# Recognizing CheW with an antibody Fv

This site on the chemotaxis protein CheW from Alteromonadaceae poses a mixed chemical problem. Leucines, isoleucines and exposed backbone lie beside several glutamates and an arginine, so a binder must cover nonpolar surface without stranding charges. All structures and outcomes here are model predictions, untested by experiment.

Target sequence: MLLFEVAGLTLAVPLTELGGIHQIETVNPLFGKPAWFKGVLLHRDEKYNVVDTAKWVMPEKALEKLAETTKYQYLIVLGESGWGLGCESLITTETLLPDEVKWRNVEASRPWLSGMVKKKMCALVNVPQFINMLNQGLSSND

Starting Fv: VH: QVQLKESGPGLVAPSQSLSITCTVSGFSLKLDAVNWVRQPPGKGLEWLGMIIIGSDTNYNSALKSRLSISKDNSKSQVFLKMNSLHTDDTARYYCARLYGRSRFYWGQGTTLTVSS VL: DIQMTQSPASLSASVGETVTITCRASGNIGKRLAWYQQKQGKSPQLLVYYASKLKDGVPSRFSGSGSGTQYSLKINSLQPEDFGSYYCQHSNFYLATFGGGTKLEIK

Computed backbone of the complex, before any changes:
């Protein structure tokens, strides 16, 4: 699992589902996109759609507690989808045992969330479901 | 431009240790995965292991006890060490960068001969 | 761990023929599969990535297909320069693994 930080929340992506990690330098916004769509980034002739991860994953009430827009330094690419999550900082890679995680049913209201680490505030991302929701133009709050 | 270049000793005696250096340019060694692959003469490609962000490593399970991969981000170098060499370790050794969509960018490779 | 079973191990064909090489993964690899061509004494050269995307500069007679656990490389109108070895490869940020290879010989 690759662990990274967004607005005080730790997210984890399986290394088997990771598409790459890039430093964010220039993000080109697009007209007519949802508020969680940060824009487009070109890296090594590859085009990525950049997600405002905090706006996408967090409930509106949790976002209201944030004093300001988060500043993303890294792009966490989801599989081979062309989608990338903005994150503030990289933490490390960790091995998580199945019994360390409170798993969620895919039928839950947040299909992008596989589970939570029992002893800390770390959300495990279901990458295929996250990509599916992004392709449909949905966020966690839809 | 992505470039990887392997350099190693060429010839090593059995039971000795191998050290091969991969010098990279055109990508962030801090953020990207670098793999090691070998190919014995006339045989197929064998993945040895990788080093990823945070200097974590994953190895081919059959060779794990003899392998060590490390890196120095400031020098743009990745190192492969292999202990207790056998003549069967004679091969061309490659380093390769994993890029999105399951692509390897390969170095030229360096030949290691293990012989008395 | 994912294992790749590549077939056939060797193949003979005439110029102008169409050939197909297959790879089967021991589990779903989500199109994280590449095809490489290797000429004797040379480094592997990328032909296809993400199962079906042709690398720039590779002739259009090469094509890849597949999903889940089953993948194929097709070479239409075989040319003399196409002989050599072919490898499928699965990779992600946790592991990589290669098929056993296919030696393509021109009759």
């Amino acid at each position: 699992m690759l662990l990274f930080e967004v607005a005080g929340l730790t997210l984890a992506v399986p290394l088997t589902e990771l598409g790459g990690i890039h430093q964010i330098e220039t993000v080109n916004p697009l007209f007519g996109k949802p508020a969680w769509f940060k824009g487009v980034l070109l890296h090594r002739d590859e085009k990525y759609n950049v997600v405002d991860t905090a706006k996408w994953v967090m409930p509106e009430k949790a976002l209201e507690k944030l004093a300001e827009t988060t500043k993303y330094q890294y792009l966490i690419v989801l599989g081979e989808s062309g989608w990338g999550l903005g994150c503030e900082s990289l933490i490390t890679t960790e091995t998580l045992l199945p019994d360390e995680v409170k798993w969620r049913n895919v039928e839950a209201s947040r299909p992008w969330l596989s589970g939570m680490v029992k002893k800390k505030m770390c959300a495990l991302v279901n990458v295929p479901q996250f990509i599916n929701m992004l392709n449909q133009g949905l966020s966690s709050n839809d | 431009q992505v470039q990887l270049k392997e350099s190693g000793p060429g010839l090593v005696a059995p039971s000795q240790s191998l050290s091969i250096t991969c010098t990279v340019s055109g990508f962030s060694l801090k953020l990207d995965a670098v793999n090691w692959v070998r190919q014995p003469p006339g045989k197929g490609l064998e993945w040895l292991g990788m080093i990823i962000i945070g200097s974590d490593t994953n190895y081919n399970s059959a060779l794990k006890s003899r392998l060590s991969i490390s890196k120095d981000n400031s020098k743009s170098q990745v190192f492969l060490k292999m202990n207790s060499l056998h003549t069967d370790d004679t091969a061309r050794y490659y380093c390769a960068r994993l890029y999105g969509r399951s692509r390897f960018y390969w170095g030229q490779g360096t030949t290691l001969t293990v012989s008395s | 761990d994912i294992q790749m079973t590549q077939s056939p191990a060797s193949l003979s064909a005439s110029v102008g023929e169409t050939v197909t090489i297959t790879c089967r993964a021991s589990g779903n690899i989500g199109k994280r599969l590449a095809w490489y061509q290797q000429k004797q004494g040379k480094s592997p050269q990328l032909l296809v990535y993400y199962a079906s995307k042709l690398k720039d500069g590779v002739p259009s007679r090469f094509s890849g297909s597949g999903s889940g656990t089953q993948y194929s490389l097709k070479i239409n109108s075989l040319q003399p320069e196409d002989f050599g070895s072919y490898y499928c490869q699965h990779s992600n940020f946790y592991l990589a693994t290669f098929g056993g290879g296919t030696k393509l010989e021109i009759k």

The prefixes H: and L: mark the antibody's heavy and light chains, and unprefixed residues belong to CheW. Numbering is sequential along each chain.

## H:Ser28Glu/L:Tyr50Asn/L:Phe93Trp

H:Ser28 in CDR-H1 grazes Arg44, L:Tyr50 in CDR-L2 rests against Glu80, and L:Phe93 in CDR-L3 covers Leu15, Leu18, Gly19 and Gly20. Predicted binding is essentially unchanged, so the starting design stays.

L:Trp93 reaches Ile21 and forms a backbone hydrogen bond with Leu15, L:Asn50 hydrogen-bonds to Glu80, and H:Glu28 only brushes Gln23. The loss of H:Arg101's salt bridge to Glu46 may offset these additions.

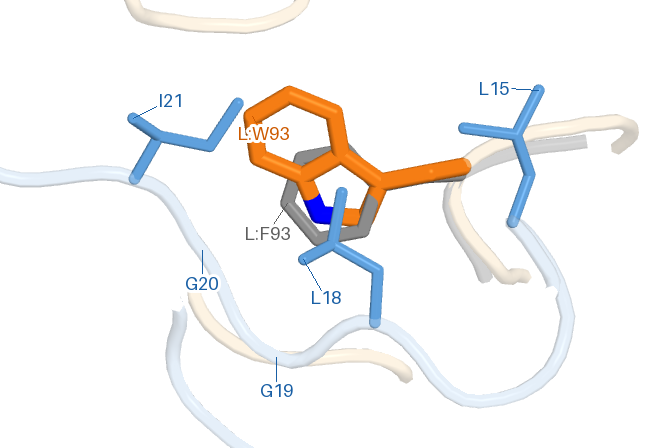
L:Phe93Trp beside Leu15, Leu18 and Gly19–Ile21, with the old side chain gray, the new one orange and the target blue. Only one of the repeated predictions is pictured each time, with dashes for its possible hydrogen bonds; only those that persist from model to model count as bonds in the text.

## H:Leu31Arg/H:Ile53Val/H:Gly100Ala

H:Leu31 in CDR-H1 contacts His22 and Tyr74, H:Ile53 in CDR-H2 meets Ile21 and Leu90, and H:Gly100 in CDR-H3 skims Gly19. Together, the mutations bring a large predicted loss.

No reliable binding geometry emerges. Placing a charge among nonpolar contacts or shortening the isoleucine could each be costly.

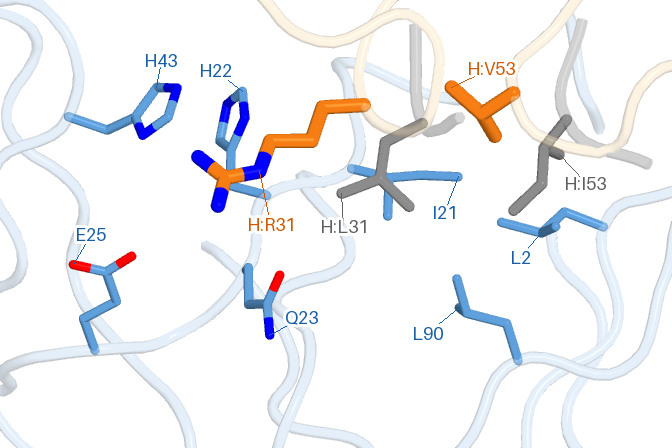
H:Leu31Arg/H:Ile53Val overlaid on the earlier pose, near Ile21, His22 and Leu90.

## H:Ile52Trp

H:Ile52 in CDR-H2 lies against Leu15. Tryptophan here is predicted to destabilize the complex severely.

The mutant's placement is uncertain, but the rigid indole may be too large for the space that isoleucine fills.

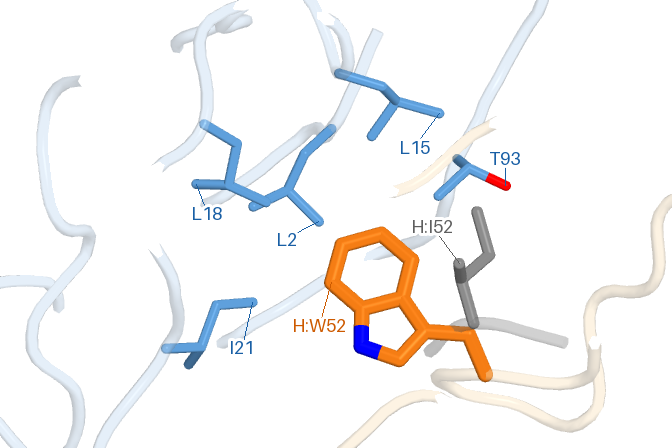
H:Ile52Trp near Leu15, Leu18 and Ile21.

## L:Phe93Glu

L:Phe93 spreads its ring over Leu15 and Leu18–Gly20. With glutamate, predicted binding is much weaker.

No dependable pose remains. A carboxylate would probably shed water here without finding a compensating charge, while the broad aromatic contact is lost.

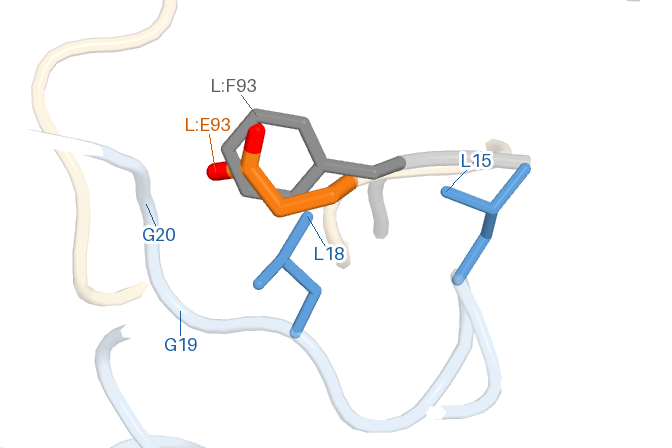
L:Phe93Glu beside Leu15, Leu18, Gly19 and Gly20.

## H:Leu31Trp

H:Leu31 nestles against His22 and Tyr74. This substitution causes a large predicted loss.

The complex cannot be modelled with confidence. Both side chains are hydrophobic, which points to size or shape as the difficulty.

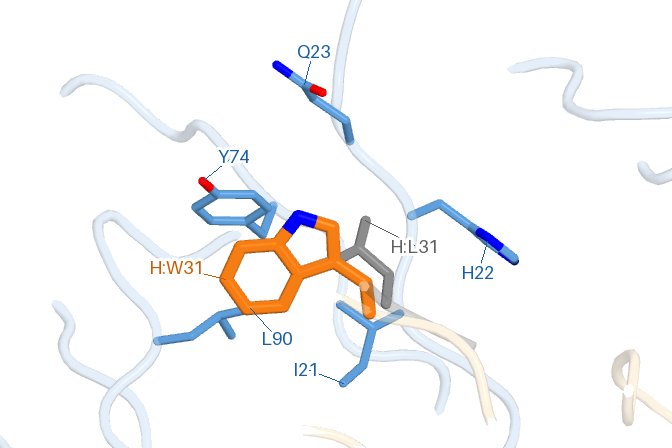
H:Leu31Trp near His22, Gln23 and Tyr74.

## H:Leu31Ile/L:Arg32Tyr/L:Phe93Trp

H:Leu31 touches His22 and Tyr74, and L:Phe93 covers Leu15 and Leu18–Gly20. L:Arg32 in CDR-L1 pairs with Glu17 and hydrogen-bonds to Thr16's backbone. The mutant is predicted to bind about as well as the start, which is kept.

H:Ile31 settles against Ile21 and His22, L:Trp93 again reaches Ile21, and L:Tyr32 hydrogen-bonds to Glu80's backbone. H:Arg101 shifts from Glu46 and Glu80 toward Thr16 and Gly19. One set of contacts seems to replace another of similar worth.

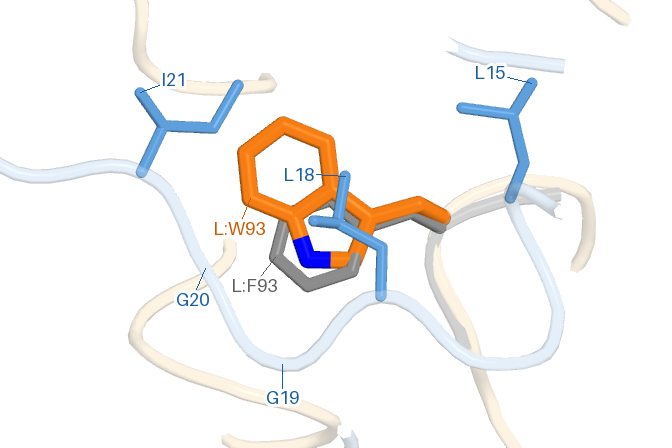
L:Phe93Trp with Leu15, Leu18 and Gly19–Ile21.

## H:Phe104Tyr/L:Arg32Lys/L:Phe93Tyr

H:Phe104 in CDR-H3 makes no lasting target contact, L:Arg32 engages Thr16 and Glu17, and L:Phe93 lies over Leu15 and Leu18–Gly20. There is no clear predicted change, and none of the mutations is retained.

H:Tyr104 stays out of contact, while L:Lys32 only grazes Thr16 and Glu17. L:Tyr93 preserves the phenylalanine's contacts, suggesting that this patch has room for a hydroxyl on the ring.

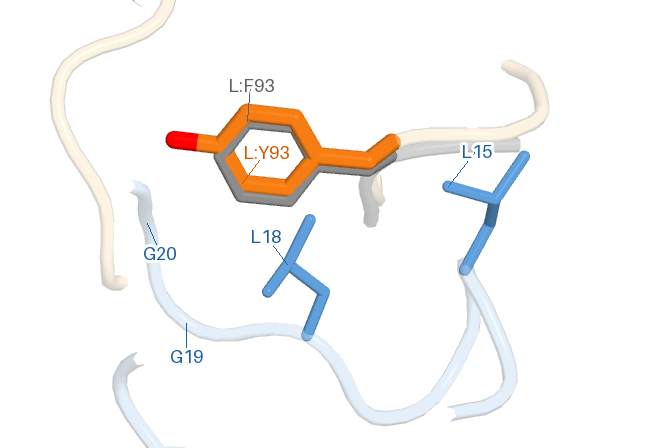
L:Phe93Tyr over Leu15, Leu18, Gly19 and Gly20.

## H:Leu31Tyr

H:Leu31 sits against His22 and Tyr74. Tyrosine makes predicted binding weaker.

H:Tyr31 hydrogen-bonds to Tyr74 and reaches Gln23 and Leu90, but leaves His22. Taken with the other variants, this suggests that a compact aliphatic fit matters more here than an added hydrogen bond.

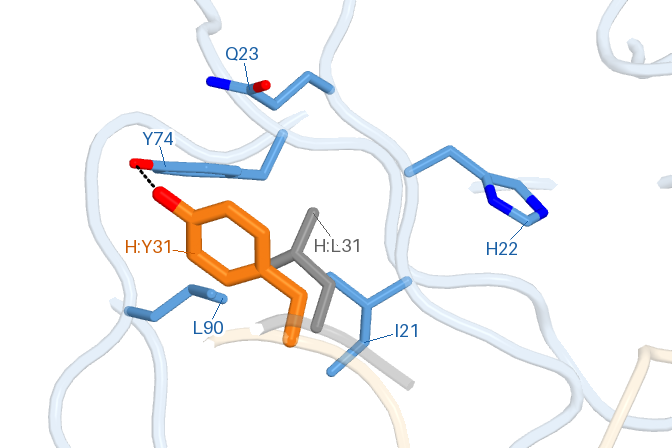
H:Leu31Tyr among His22, Gln23, Tyr74 and Leu90.

## H:Arg101Asp/L:Tyr50Val/L:Phe93Asn

H:Arg101 in CDR-H3 forms a salt bridge with Glu46 and contacts Glu80, as L:Tyr50 also does. L:Phe93 covers Leu15 and Leu18–Gly20. The combination is predicted to destabilize the complex greatly.

No trustworthy arrangement is found. Aspartate could repel both glutamates, and two aromatic contacts are removed, but the effects cannot be separated.

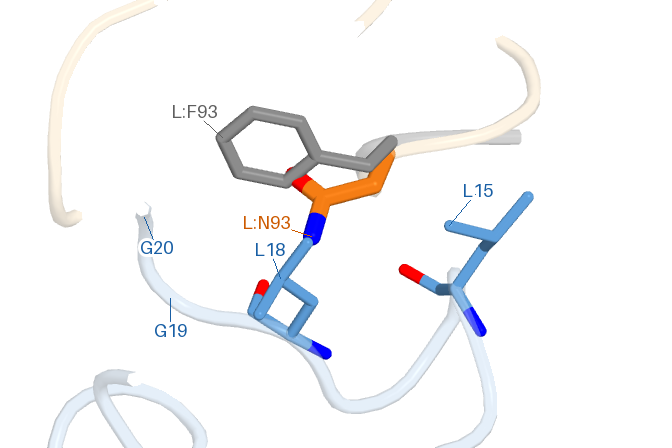
L:Phe93Asn superimposed on the earlier pose, beside Leu15 and Leu18–Gly20.

## H:Asp56Thr/H:Arg101Phe/L:Tyr50Arg

H:Asp56 in CDR-H2 hydrogen-bonds to Thr93, H:Arg101 engages Glu46 and Glu80, and L:Tyr50 leans on Glu80. The result is a predicted gain, making this the best design so far.

H:Thr56 keeps the hydrogen bond. H:Phe101 lies against Glu46, Glu80 and Gly82, while L:Arg50 hydrogen-bonds to Glu80's backbone. H:Ser102 and L:Arg32 also gain contacts with Glu80. A ring may suit the glutamates' methylene groups when polar partners remain nearby, although no single mutation can be credited.

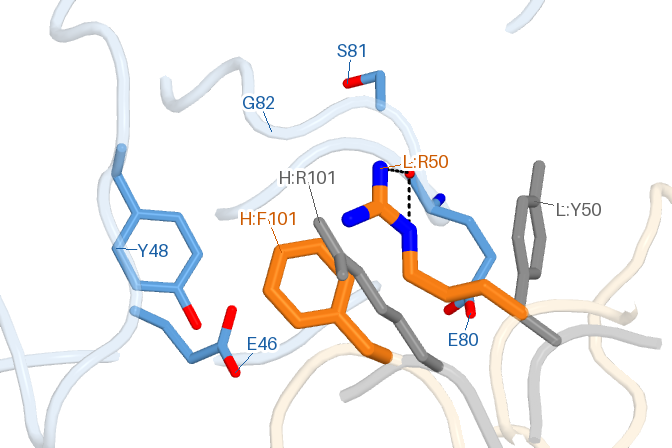
H:Arg101Phe/L:Tyr50Arg around Glu46, Glu80 and Gly82.

## H:Gly100Trp/H:Phe101Tyr/L:Asn92Phe

H:Gly100 lightly touches Gly19 and Tyr48, H:Phe101 contacts Glu46, Glu80 and Gly82, and L:Asn92 in CDR-L3 meets Thr16. Predicted binding falls far below that of the best design so far.

The pose is unresolved. All three mutations add bulk, and replacing glycine may also restrict the loop's backbone.

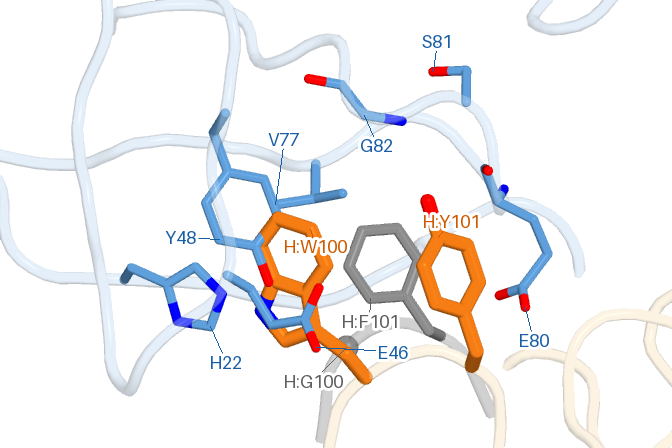
H:Gly100Trp/H:Phe101Tyr placed on the earlier pose, near Glu46, Tyr48 and Glu80.

## H:Gly54Phe

H:Gly54 in CDR-H2 has no persistent contact with CheW. Phenylalanine is predicted to stabilize the complex and is carried forward.

The new ring lies along Leu90, Ile91 and Thr92. It probably buries previously unused strand surface, extending the nonpolar contact of neighboring H:Ile53 without giving up an existing interaction.

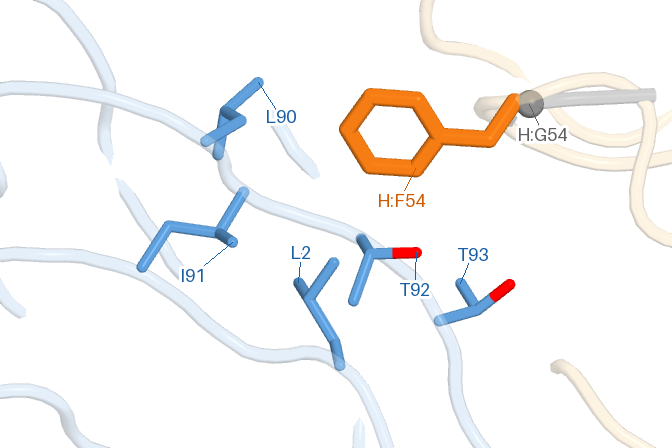
H:Gly54Phe alongside Leu90, Ile91 and Thr92.

## L:Arg32Lys

L:Arg32 now pairs with Glu17 and rests against Glu80. Lysine leaves predicted binding about level and is not adopted.

L:Lys32 exchanges the salt bridge for hydrogen bonds to the backbones of Thr16 and Leu18, and contacts Gly79 and Glu80. Nearby, L:Tyr49 gains a hydrogen bond to Glu46. These polar arrangements appear roughly equivalent.

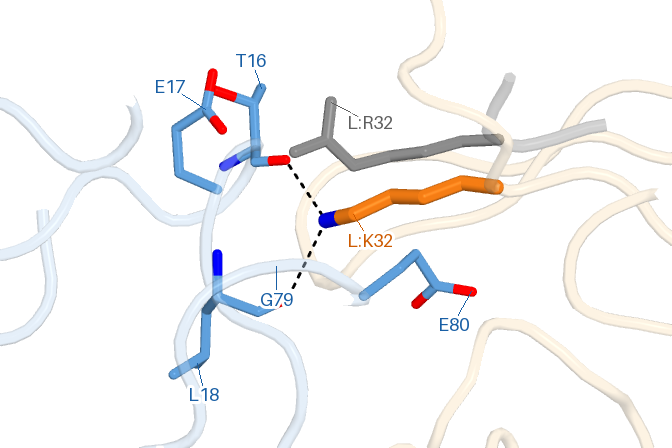
L:Arg32Lys near Thr16, Glu17, Leu18 and Glu80.

## H:Phe54Ser/L:Arg32Asn/L:Asn92Gln

H:Phe54 covers Leu90–Thr92, L:Arg32 contacts Glu17 and Glu80, and L:Asn92 touches Thr16. A large predicted loss follows.

The mutant has no well-defined pose. Removing the useful ring plausibly contributes, but the lost positive charge and the longer amide may matter too.

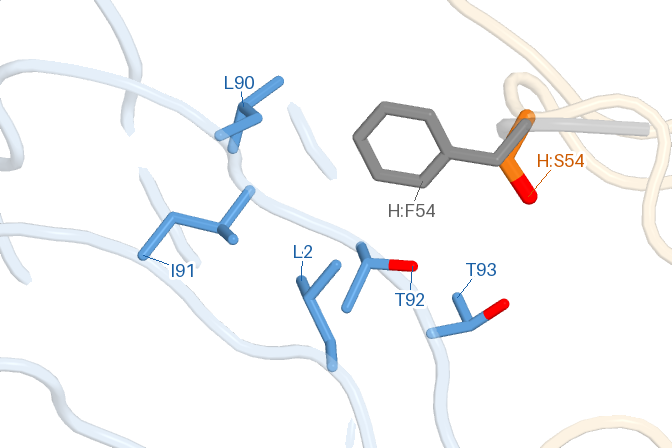
H:Phe54Ser overlaid on the earlier pose, beside Leu90, Ile91 and Thr92.

## L:Arg32Lys/L:Phe93Tyr/L:Tyr94Lys

L:Arg32 meets Glu17 and Glu80. L:Phe93 covers Leu15 and Leu18–Gly20, making a backbone hydrogen bond with Leu15, and its neighbor L:Tyr94 touches Leu15 and Thr16. Predicted binding is stronger, and all three mutations enter the best design so far.

L:Lys32 keeps the Glu17 salt bridge, L:Tyr93 covers the same patch without the backbone bond, and L:Lys94 contacts Thr16. H:Tyr99 gains a hydrogen bond to Glu46. The contacts do not clearly explain the gain, though extra positive charge may suit this acidic site. Because L:Arg32Lys alone changes little, the CDR-L3 mutations probably contribute.

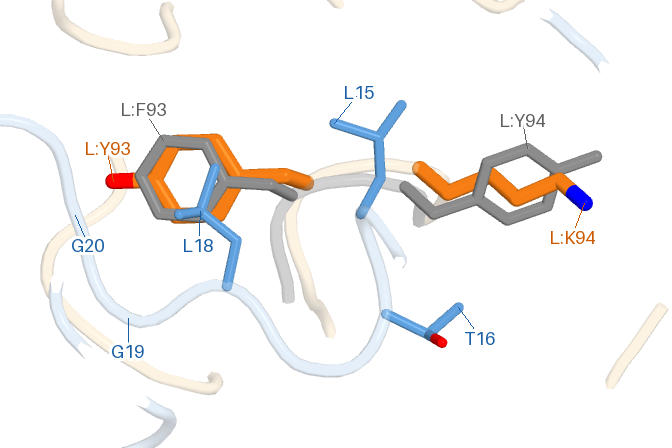
L:Phe93Tyr/L:Tyr94Lys against Leu15, Thr16 and Leu18–Gly20.

## H:Gly26Val/H:Ile53Lys/L:Tyr93Asn

H:Gly26 in CDR-H1 hydrogen-bonds to Arg44 through its backbone, H:Ile53 contacts Ile21 and Leu90, and L:Tyr93 covers Leu15 and Leu18–Gly20. This set is predicted to destabilize the complex sharply and is dropped.

No credible pose results. Two hydrophobic contacts become polar, and valine may distort the glycine's loop, so the cause remains ambiguous.

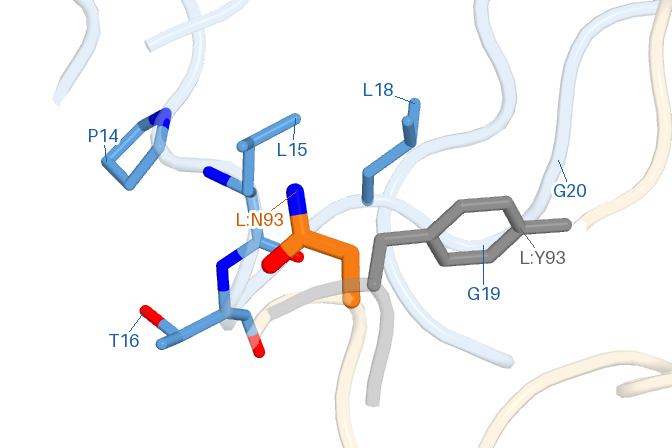
L:Tyr93Asn set onto the earlier pose, near Leu15 and Leu18–Gly20.

## What CheW asks of a binder

The best design overall carries H:Gly54Phe/H:Asp56Thr/H:Arg101Phe and L:Arg32Lys/L:Tyr50Arg/L:Phe93Tyr/L:Tyr94Lys. Its interface is modelled with confidence, and its predicted binding is much stronger than that of the start.

Final Fv: VH: QVQLKESGPGLVAPSQSLSITCTVSGFSLKLDAVNWVRQPPGKGLEWLGMIIIFSTTNYNSALKSRLSISKDNSKSQVFLKMNSLHTDDTARYYCARLYGFSRFYWGQGTTLTVSS VL: DIQMTQSPASLSASVGETVTITCRASGNIGKKLAWYQQKQGKSPQLLVYRASKLKDGVPSRFSGSGSGTQYSLKINSLQPEDFGSYYCQHSNYKLATFGGGTKLEIK

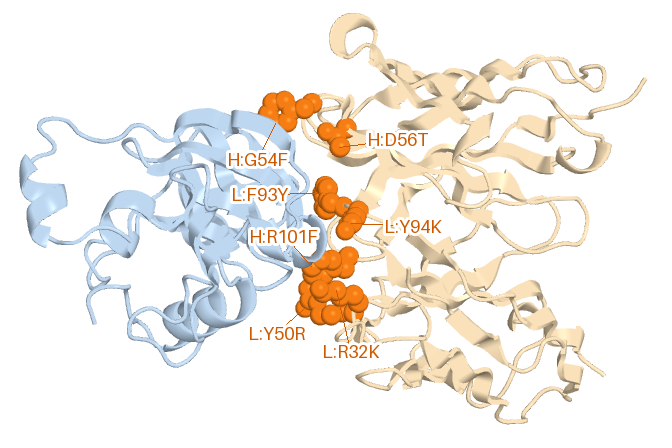
The final complex, with CheW pale blue, the Fv pale orange and side chains that differ from the start as orange spheres.

The predictions favor an aromatic ring at L:93 over Leu15 and Leu18–Gly20, and phenylalanine at H:54 along Leu90–Thr92. They favor keeping compact aliphatic side chains at H:31, H:52 and H:53, against His22, Tyr74, Leu15, Ile21 and Leu90.

Around the glutamates, the favored combination places H:Phe101 among hydrogen-bonding and positive groups. L:Lys32 pairs with Glu17, L:Arg50 with Glu80, and H:Arg103 with Glu46 and Glu80, while H:Tyr99 hydrogen-bonds to Glu46. Elsewhere, H:Thr56 hydrogen-bonds to Thr93, and L:Lys94 rests against Thr16.

The clearest changes to avoid are large aromatics at H:31, tryptophan at H:52 and glutamate at L:93. Asparagine at L:93, aspartate at H:101 and replacements of H:Ile53 or H:Gly100 also look unfavorable, though that evidence comes only from combined mutations.